# Nanobody replacements against a Bacillales cupin

Target, a cupin domain-containing protein from Bacillales: MNNFAAVVTNSEIPVHKEDWGTLQWLISGRGGTSETMTIGRVTFNPGRGNPQHMHPNCTEVLHVVSGVIRHTLPGGEMVVMNPGDSIVIPQGVWHHAENMQDTEAVVMVVFDSAWRDTIGESVEMGQS

Starting nanobody (VHH): EVQLVESGGGLVQAGGSLRLSCVASGITIEDNLMAWYRQPPGNERDWVATISEYSESYADSVKGRFTVSRDNAKNTLYLQMNSLEPEDTATYYCWDNDDKIWGQGTLVTVSS

Backbone model:
């Protein structure tokens, strides 16, 4: 892809709604805007979290823009993350985040693949 | 009936090879995100390998020794396991992530 300077305008990015929050894929292979990475904006409704999942084909960086969340650590413990904090989630590591506040939390996510795969928890918890 | 059926497990000596198959019926697995997991005796189920439309991925412990593939005409997922070690002993499971279905498992035992 040789598409240089196309500005991806925030107002044109579809918002994907879940019962726990929203996702916007700002840069991606499916959006035709990158061959190498994915950038997303994720919001968490008050007191809600996303399902456990993992990305078998890529590394994720999660950066807290606003609000306070708890996020999975290696070994299954959770860590509190404040605005400005970041975490690297290695390929194949099961993880999720929970919004600890009664107001919306916003994070940015970056993946080193334009085509991120996502596997949900299979057994007792389910991901559908 | 919708199911995934694994086969190809058995007893093999260290350094040997096995090829596991996972045959899907009642559903089509073409382009689905499919995975292999394994459960060593007395342990939790661990991710082994994944194949999607765009990539194949492996756990560090098997990278370079195992290869995941599929044959859409046979509706079958494969795991080629080379240079097997006793630590690879486990029940191996096929997972269809799109349909949320597990197979029944096939036992692989690697002896020294």
């Amino acid at each position: 892809m040789n598409n240089f300077a196309a500005v991806v305008t925030n107002s044109e990015i579809p918002v994907h709604k879940e019962d726990w929050g929203t996702l916007q894929w700002l840069i991606s292979g499916r959006g035709g805007t990158s061959e190498t990475m994915t950038i997303g904006r994720v919001t968490f409704n008050p007191g809600r979290g996303n399902p456990q999942h993992m990305h078998p084909n890529c590394t994720e960086v999660l950066h807290v823009v606003s609000g306070v969340i708890r996020h999975t650590l290696p070994g299954g413990e959770m860590v509190v993350m404040n605005p400005g904090d970041s975490i690297v989630i290695p390929q194949g590591v099961w993880h999720h985040a929970e919004n600890m506040q009664d107001t919306e939390a916003v994070v940015m996510v970056v993946f080193d693949s334009a085509w991120r795969d996502t596997i949900g928890e299979s057994v007792e918890m389910g991901q559908s | 009936e919708v199911q995934l059926v694994e086969s190809g497990g058995g007893l093999v000596q260290a350094g040997g090879s096995l090829r596991l198959s996972c045959v899907a019926s009642g559903i089509t697995i073409e382009d689905n995100l499919m995975a292999w997991y394994r459960q060593p005796p007395g342990n939790e189920r661990d991710w082994v390998a994944t194949i999607s439309e765009y990539s194949e991925s492996y756990a560090d412990s098997v990278k370079g020794r195992f290869t995941v593939s599929r044959d859409n005409a046979k509706n079958t997922l494969y795991l080629q396991m080379n240079s097997l070690e006793p630590e690879d002993t486990a029940t191996y499971y096929c997972w269809d992530n799109d349909d949320k279905i597990w197979g029944q498992g096939t036992l692989v035992t690697v002896s020294s």

The site consists mostly of target loops, including M54, P56, N57, Q91 and the stretch from W115 to G120, plus the helical V123. Both chains are numbered sequentially, without an antibody numbering scheme.

All structures and binding changes here are computed predictions, with nothing measured at the bench. Each candidate is built on and compared with the baseline, the best design so far, and its replacements are kept only if it outperforms that design.

## 1. L33→W + S55→A

This candidate underperforms the starting design by a wide margin in silico. The binder's L33, in CDR1, packs against target D117 and I119, while its S55, in CDR2, hydrogen-bonds to target N57 and D117. Tryptophan adds bulk and alanine removes the bonding hydroxyl. No reliable pose emerges, and either replacement could be responsible.

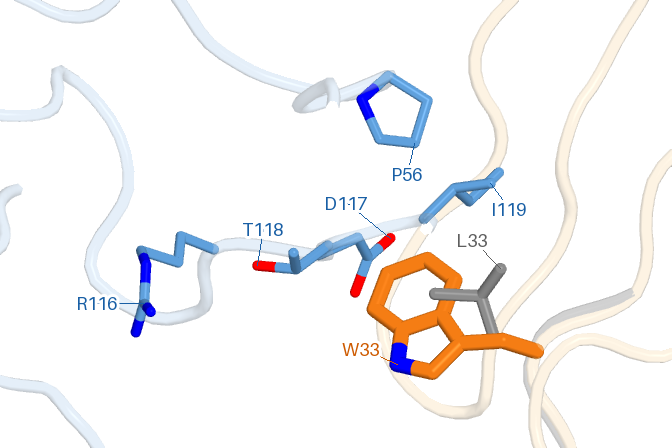
L33→W overlaid on the baseline pose near target D117 and I119, with the old side chain gray, the new one orange and target residues blue. Dashes in these pictures mark polar contacts in a single prediction; the discussion ignores those that don't recur across predictions.

## 2. N97→I

The replacement underperforms in silico. In CDR3, the binder's N97 hydrogen-bonds to the backbone of target T118 and packs against I119. Isoleucine keeps the packing but cannot make the bond, and binder L33 also loses touch with I119. The exposed target backbone seems to favor a polar partner.

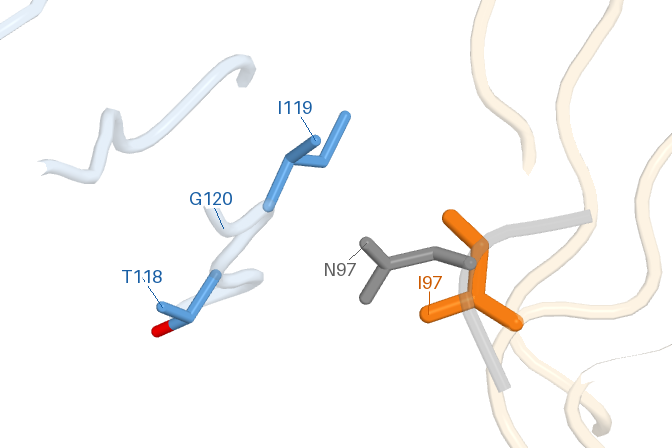
N97→I beside target T118, I119 and G120.

## 3. Y54→E + Y58→D

In silico, this CDR2 pair underperforms the baseline. Glutamate still lies against target W115, as Y54 does, and position 58 only grazes target Q91 before and after. Binder Y37 gains contact with target W94. Losing aromatic surface or adding negative charge near an already acidic site could explain the decline.

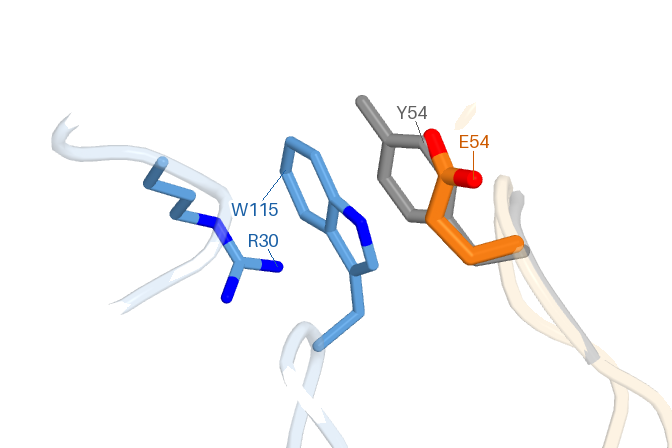
Y54→E with target R30 and W115.

## 4. L33→Y + S55→K

The candidate underperforms badly in silico. A large ring replaces the leucine resting on target D117 and I119, and a long cation replaces the serine bonded to N57 and D117. Lysine could in principle pair with the aspartate, but the complex cannot be placed with confidence. Crowding at either position is plausible.

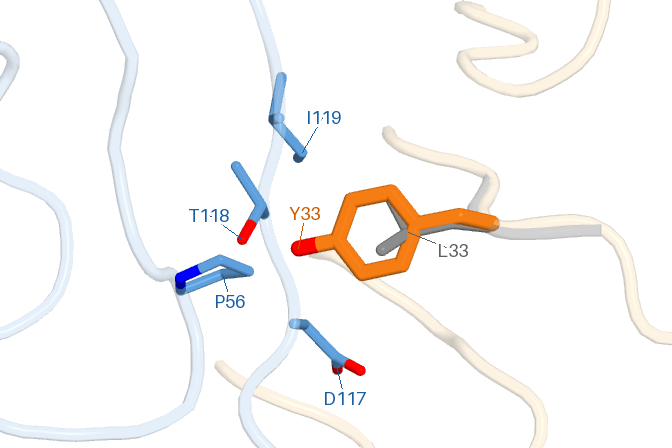
L33→Y overlaid on the baseline pose, with target P56, D117 and I119.

## 5. L33→V

Valine underperforms leucine in silico. It is still hydrophobic but is a carbon shorter, so it may not reach target D117 and I119 as well. The pose is too uncertain to confirm that.

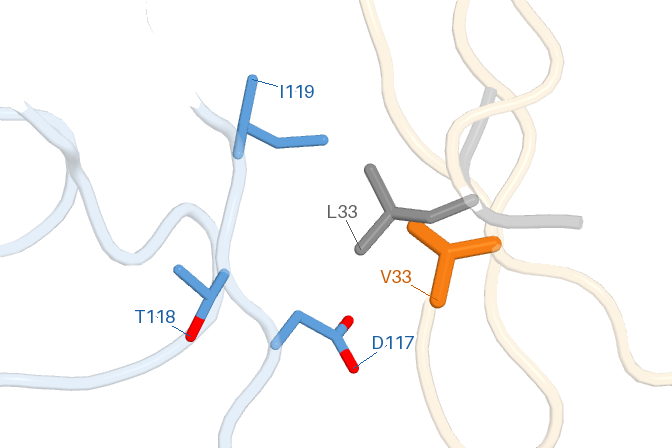
L33→V near target D117, T118 and I119.

## 6. S52→N + S55→V

Together these replacements underperform severely in silico. Both CDR2 serines hydrogen-bond to target D117, and S55 also bonds to target N57. Valine offers no side-chain donor, and asparagine moves the donor at 52 farther out. Disrupted bonding around D117 is a likely cause, though there is no dependable pose to inspect.

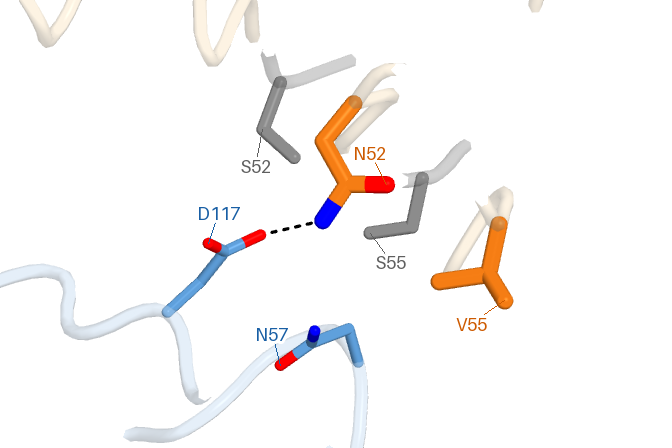
S52→N + S55→V with target N57 and D117.

## 7. Y54→H

Histidine outperforms tyrosine in silico and becomes part of the baseline. Both rings pack against target W115, and binder S55 loses its bond to target N57, so the contacts do not explain the gain. The smaller ring may simply sit more comfortably against the tryptophan.

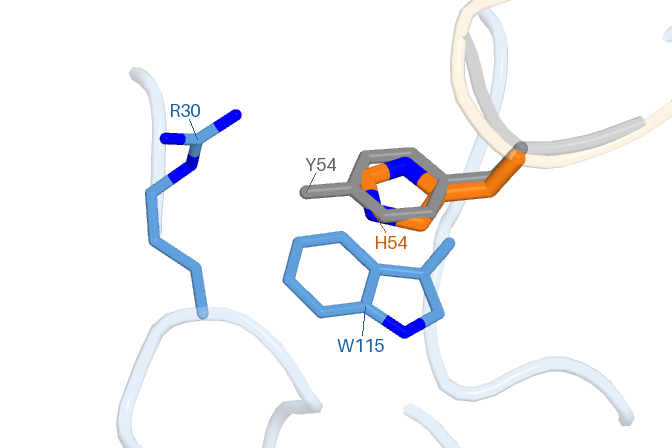
Y54→H with target R30 and W115.

## 8. S55→Y + K100→N

This candidate heavily underperforms the new baseline in silico. There, binder S55 bonds to target D117, and K100 in CDR3 bonds to the backbone of target G120. Tyrosine carries its hydroxyl much farther out than serine, while asparagine lacks lysine's reach. Either could break a bond, but the binding mode is unresolved.

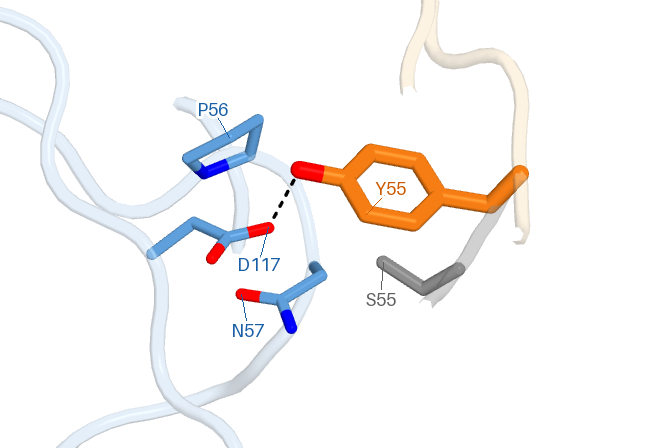
S55→Y near target P56, N57 and D117.

## 9. S52→T

Threonine underperforms in silico. It preserves serine's hydrogen bond to target D117 and adds packing against the same residue. The contacts show no loss, but the extra methyl group may crowd the carboxylate or strain the bond.

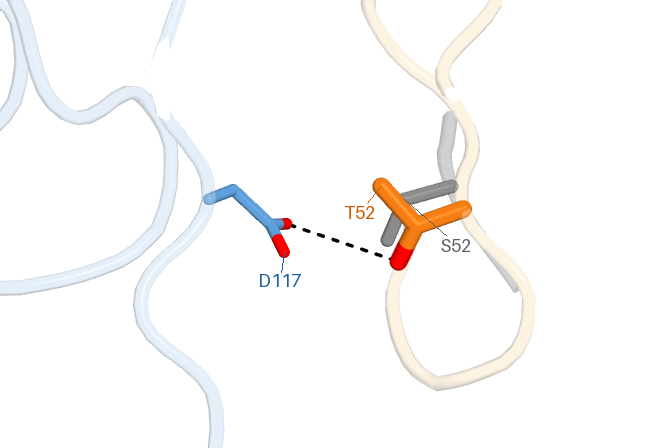
S52→T next to target D117.

## 10. L33→V

With H54 now in the binder, valine again underperforms in silico. Leucine's packing on target D117 and I119 gives way to glancing contact with T118 and I119. Elsewhere, binder W95 meets target S122 and binder N97 bonds to the G120 backbone, but these additions apparently do not make up for the shorter side chain.

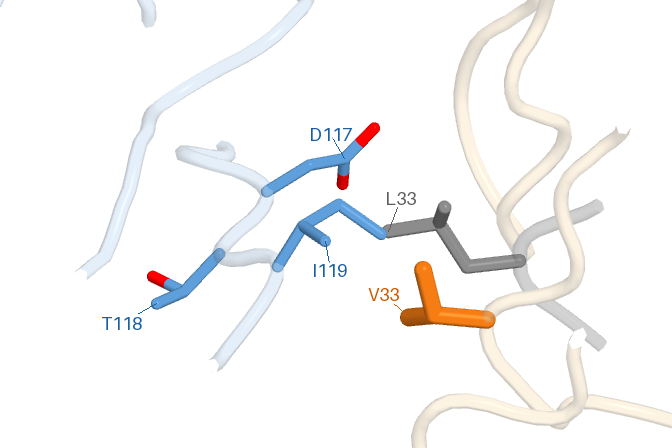
L33→V with target D117, T118 and I119.

## 11. S55→N + S57→A

The pair outperforms the baseline in silico, and both replacements carry forward. Where S55 bonds only to target D117, the binder's N55 bonds to and packs against target N57 and D117, and also bonds to the W115 backbone. An amide can both donate and accept hydrogen bonds, which suits this polar cluster.

Binder A57 gives up serine's bond to the target P56 backbone but stays packed against P56 and N57. The backbone of binder Y58 gains a bond to target Q91. The richer network is a plausible source of the gain, although neither replacement is tested alone.

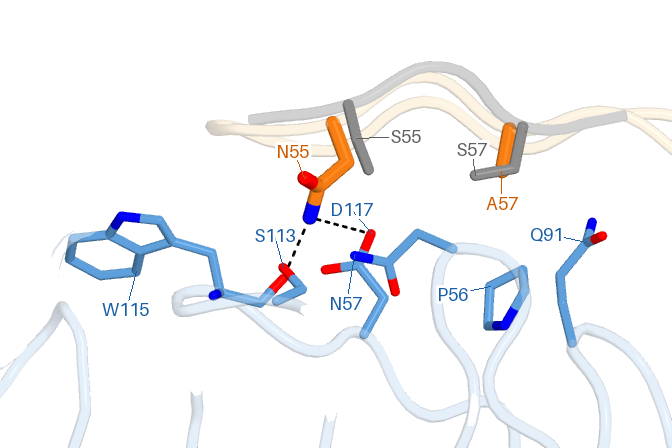
S55→N + S57→A among target P56, N57, Q91, W115 and D117.

## 12. S52→H + K100→L

In silico the candidate underperforms sharply, and no trustworthy pose is found. Histidine puts a ring where the binder's small S52 bonds to target D117. Leucine removes the charge from K100, which in this baseline only brushes target V123 and Q127. Crowding at 52 would fit the threonine result, but the effects cannot be separated.

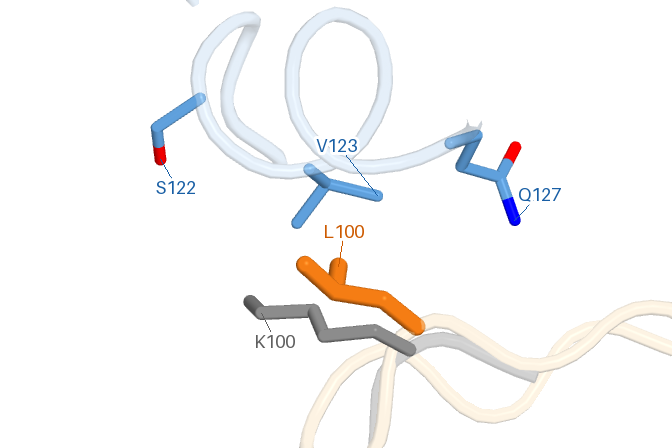
K100→L overlaid on the baseline pose, near target S122, V123 and Q127.

## 13. L33→R

Arginine underperforms by a large margin in silico, leaving the binding mode uncertain. Although target D117 offers an opposite charge, the binder's leucine also covers the hydrophobic I119. A long, charged side chain is probably a poor substitute for that compact nonpolar fit.

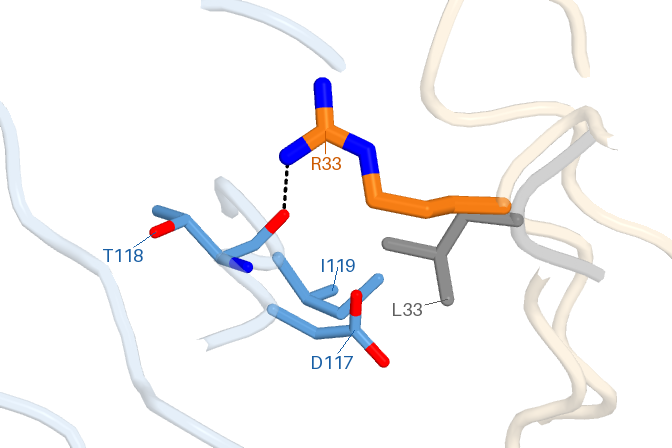
L33→R near target D117, T118 and I119.

## 14. Y58→N + N97→Q

This candidate roughly matches the baseline in silico and is not carried forward. Binder position 58 keeps its bond to target Q91, which uses the binder's backbone and so need not depend on tyrosine. Q97 still packs against target I119, and its longer amide bonds to the backbone of G120 instead of T118. Binder W47 gains contact with target G92. Both positions may tolerate these changes, or their effects may cancel.

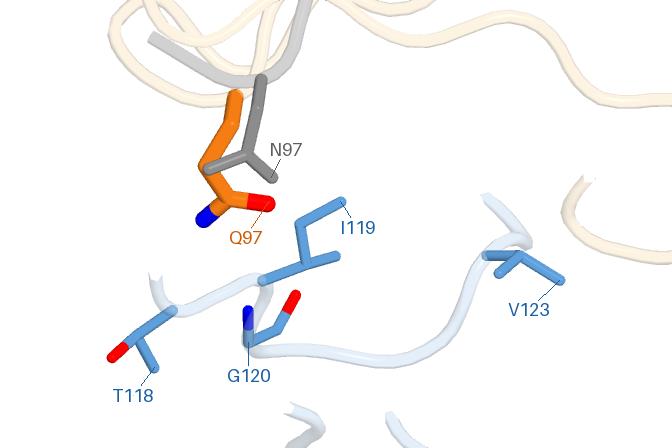
N97→Q with target T118, I119, G120 and V123.

## 15. H54→L + N97→L

The double leucine candidate strongly underperforms in silico. It removes both the binder ring lying on target W115 and the amide bonded to the T118 backbone. Nonpolar bulk may replace neither interaction well, though without a credible pose this remains an inference.

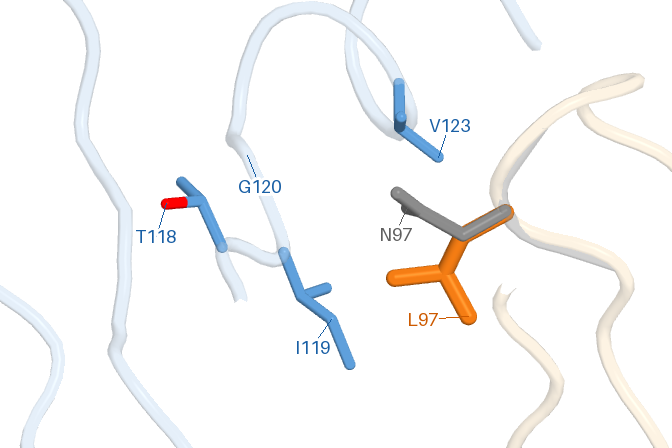
N97→L overlaid on the baseline pose, with target T118, I119 and G120.

## 16. N55→T + A57→V

These replacements underperform greatly in silico. T55 still bonds to target D117 and touches target N57, but lacks asparagine's bonds to N57 and the W115 backbone, and its packing on D117. V57 touches the same residues as alanine. Binder Y58 loses its bond to target Q91, while binder W102 gains contact with target V123. The thinner polar network, valine's bulk or both may be to blame.

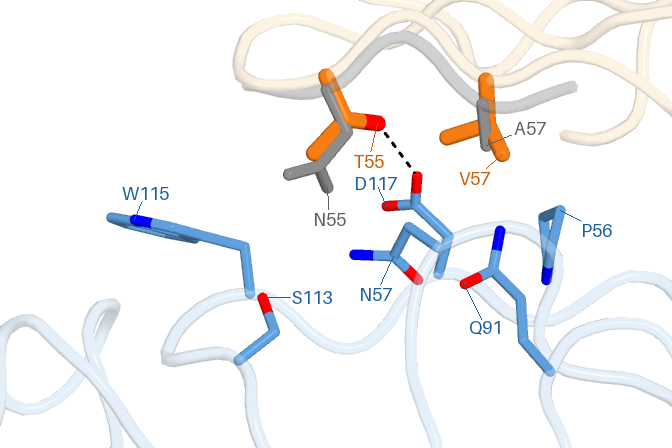
N55→T + A57→V among target P56, N57, Q91, W115 and D117.

## 17. H54→V

Valine underperforms histidine by a long way in silico. It still touches target W115, but the neighboring binder N55 loses its bond to target N57. A short, branched side chain may match the flat indole less well than a ring does, and may also shift CDR2.

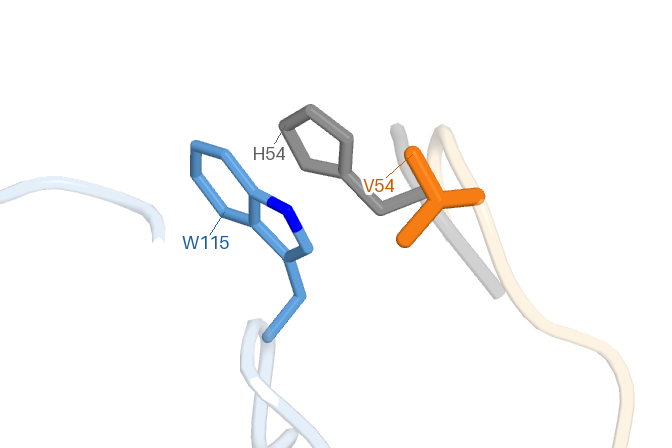
H54→V against target W115.

## 18. T50→R + N55→R

The candidate underperforms drastically in silico and has no well-defined pose. In CDR2, the binder's T50 rests on target P56, while N55 fits among target N57, W115 and D117. Two long cations probably overfill this space or repel each other, despite the nearby aspartate.

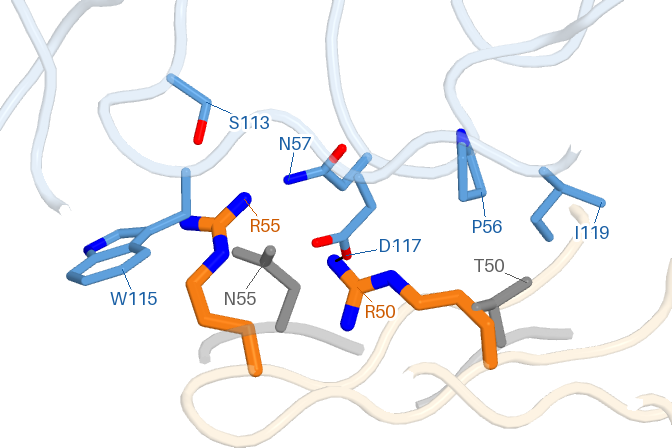
T50→R + N55→R near target P56, N57, W115, D117 and I119.

## The resulting design

The best design is candidate 11, which carries Y54→H + S55→N + S57→A. It far outperforms the starting nanobody in silico, though its predicted interface is only moderately confident.

Final sequence: EVQLVESGGGLVQAGGSLRLSCVASGITIEDNLMAWYRQPPGNERDWVATISEHNEAYADSVKGRFTVSRDNAKNTLYLQMNSLEPEDTATYYCWDNDDKIWGQGTLVTVSS

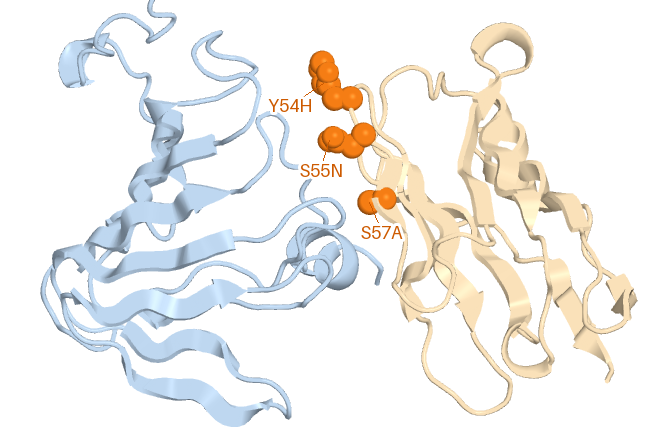
The final complex, with the target pale blue, the binder pale orange and side chains that differ from the start as orange spheres.

## What the target favors

The predictions favor compact, closely fitted side chains around target D117. At binder position 52 that means serine, as even threonine fares worse. At 55 it means asparagine, linking target N57, D117 and the W115 backbone, alongside alanine at 57, with the two supported only as a pair. Binder W47, T50 and A57 pack around target P56.

Position 54 does best with a small aromatic ring against target W115, and position 33 with leucine on D117 and I119. Position 97 appears to need an amide that can reach the target backbone at T118 or G120. Position 58 contributes through its backbone, so its side chain may be freer to vary.

The predictions argue against shortening or charging L33, and against aliphatic side chains at 54 or 97. Bulky or positively charged residues around D117 also look unfavorable, although most of that evidence comes from paired replacements.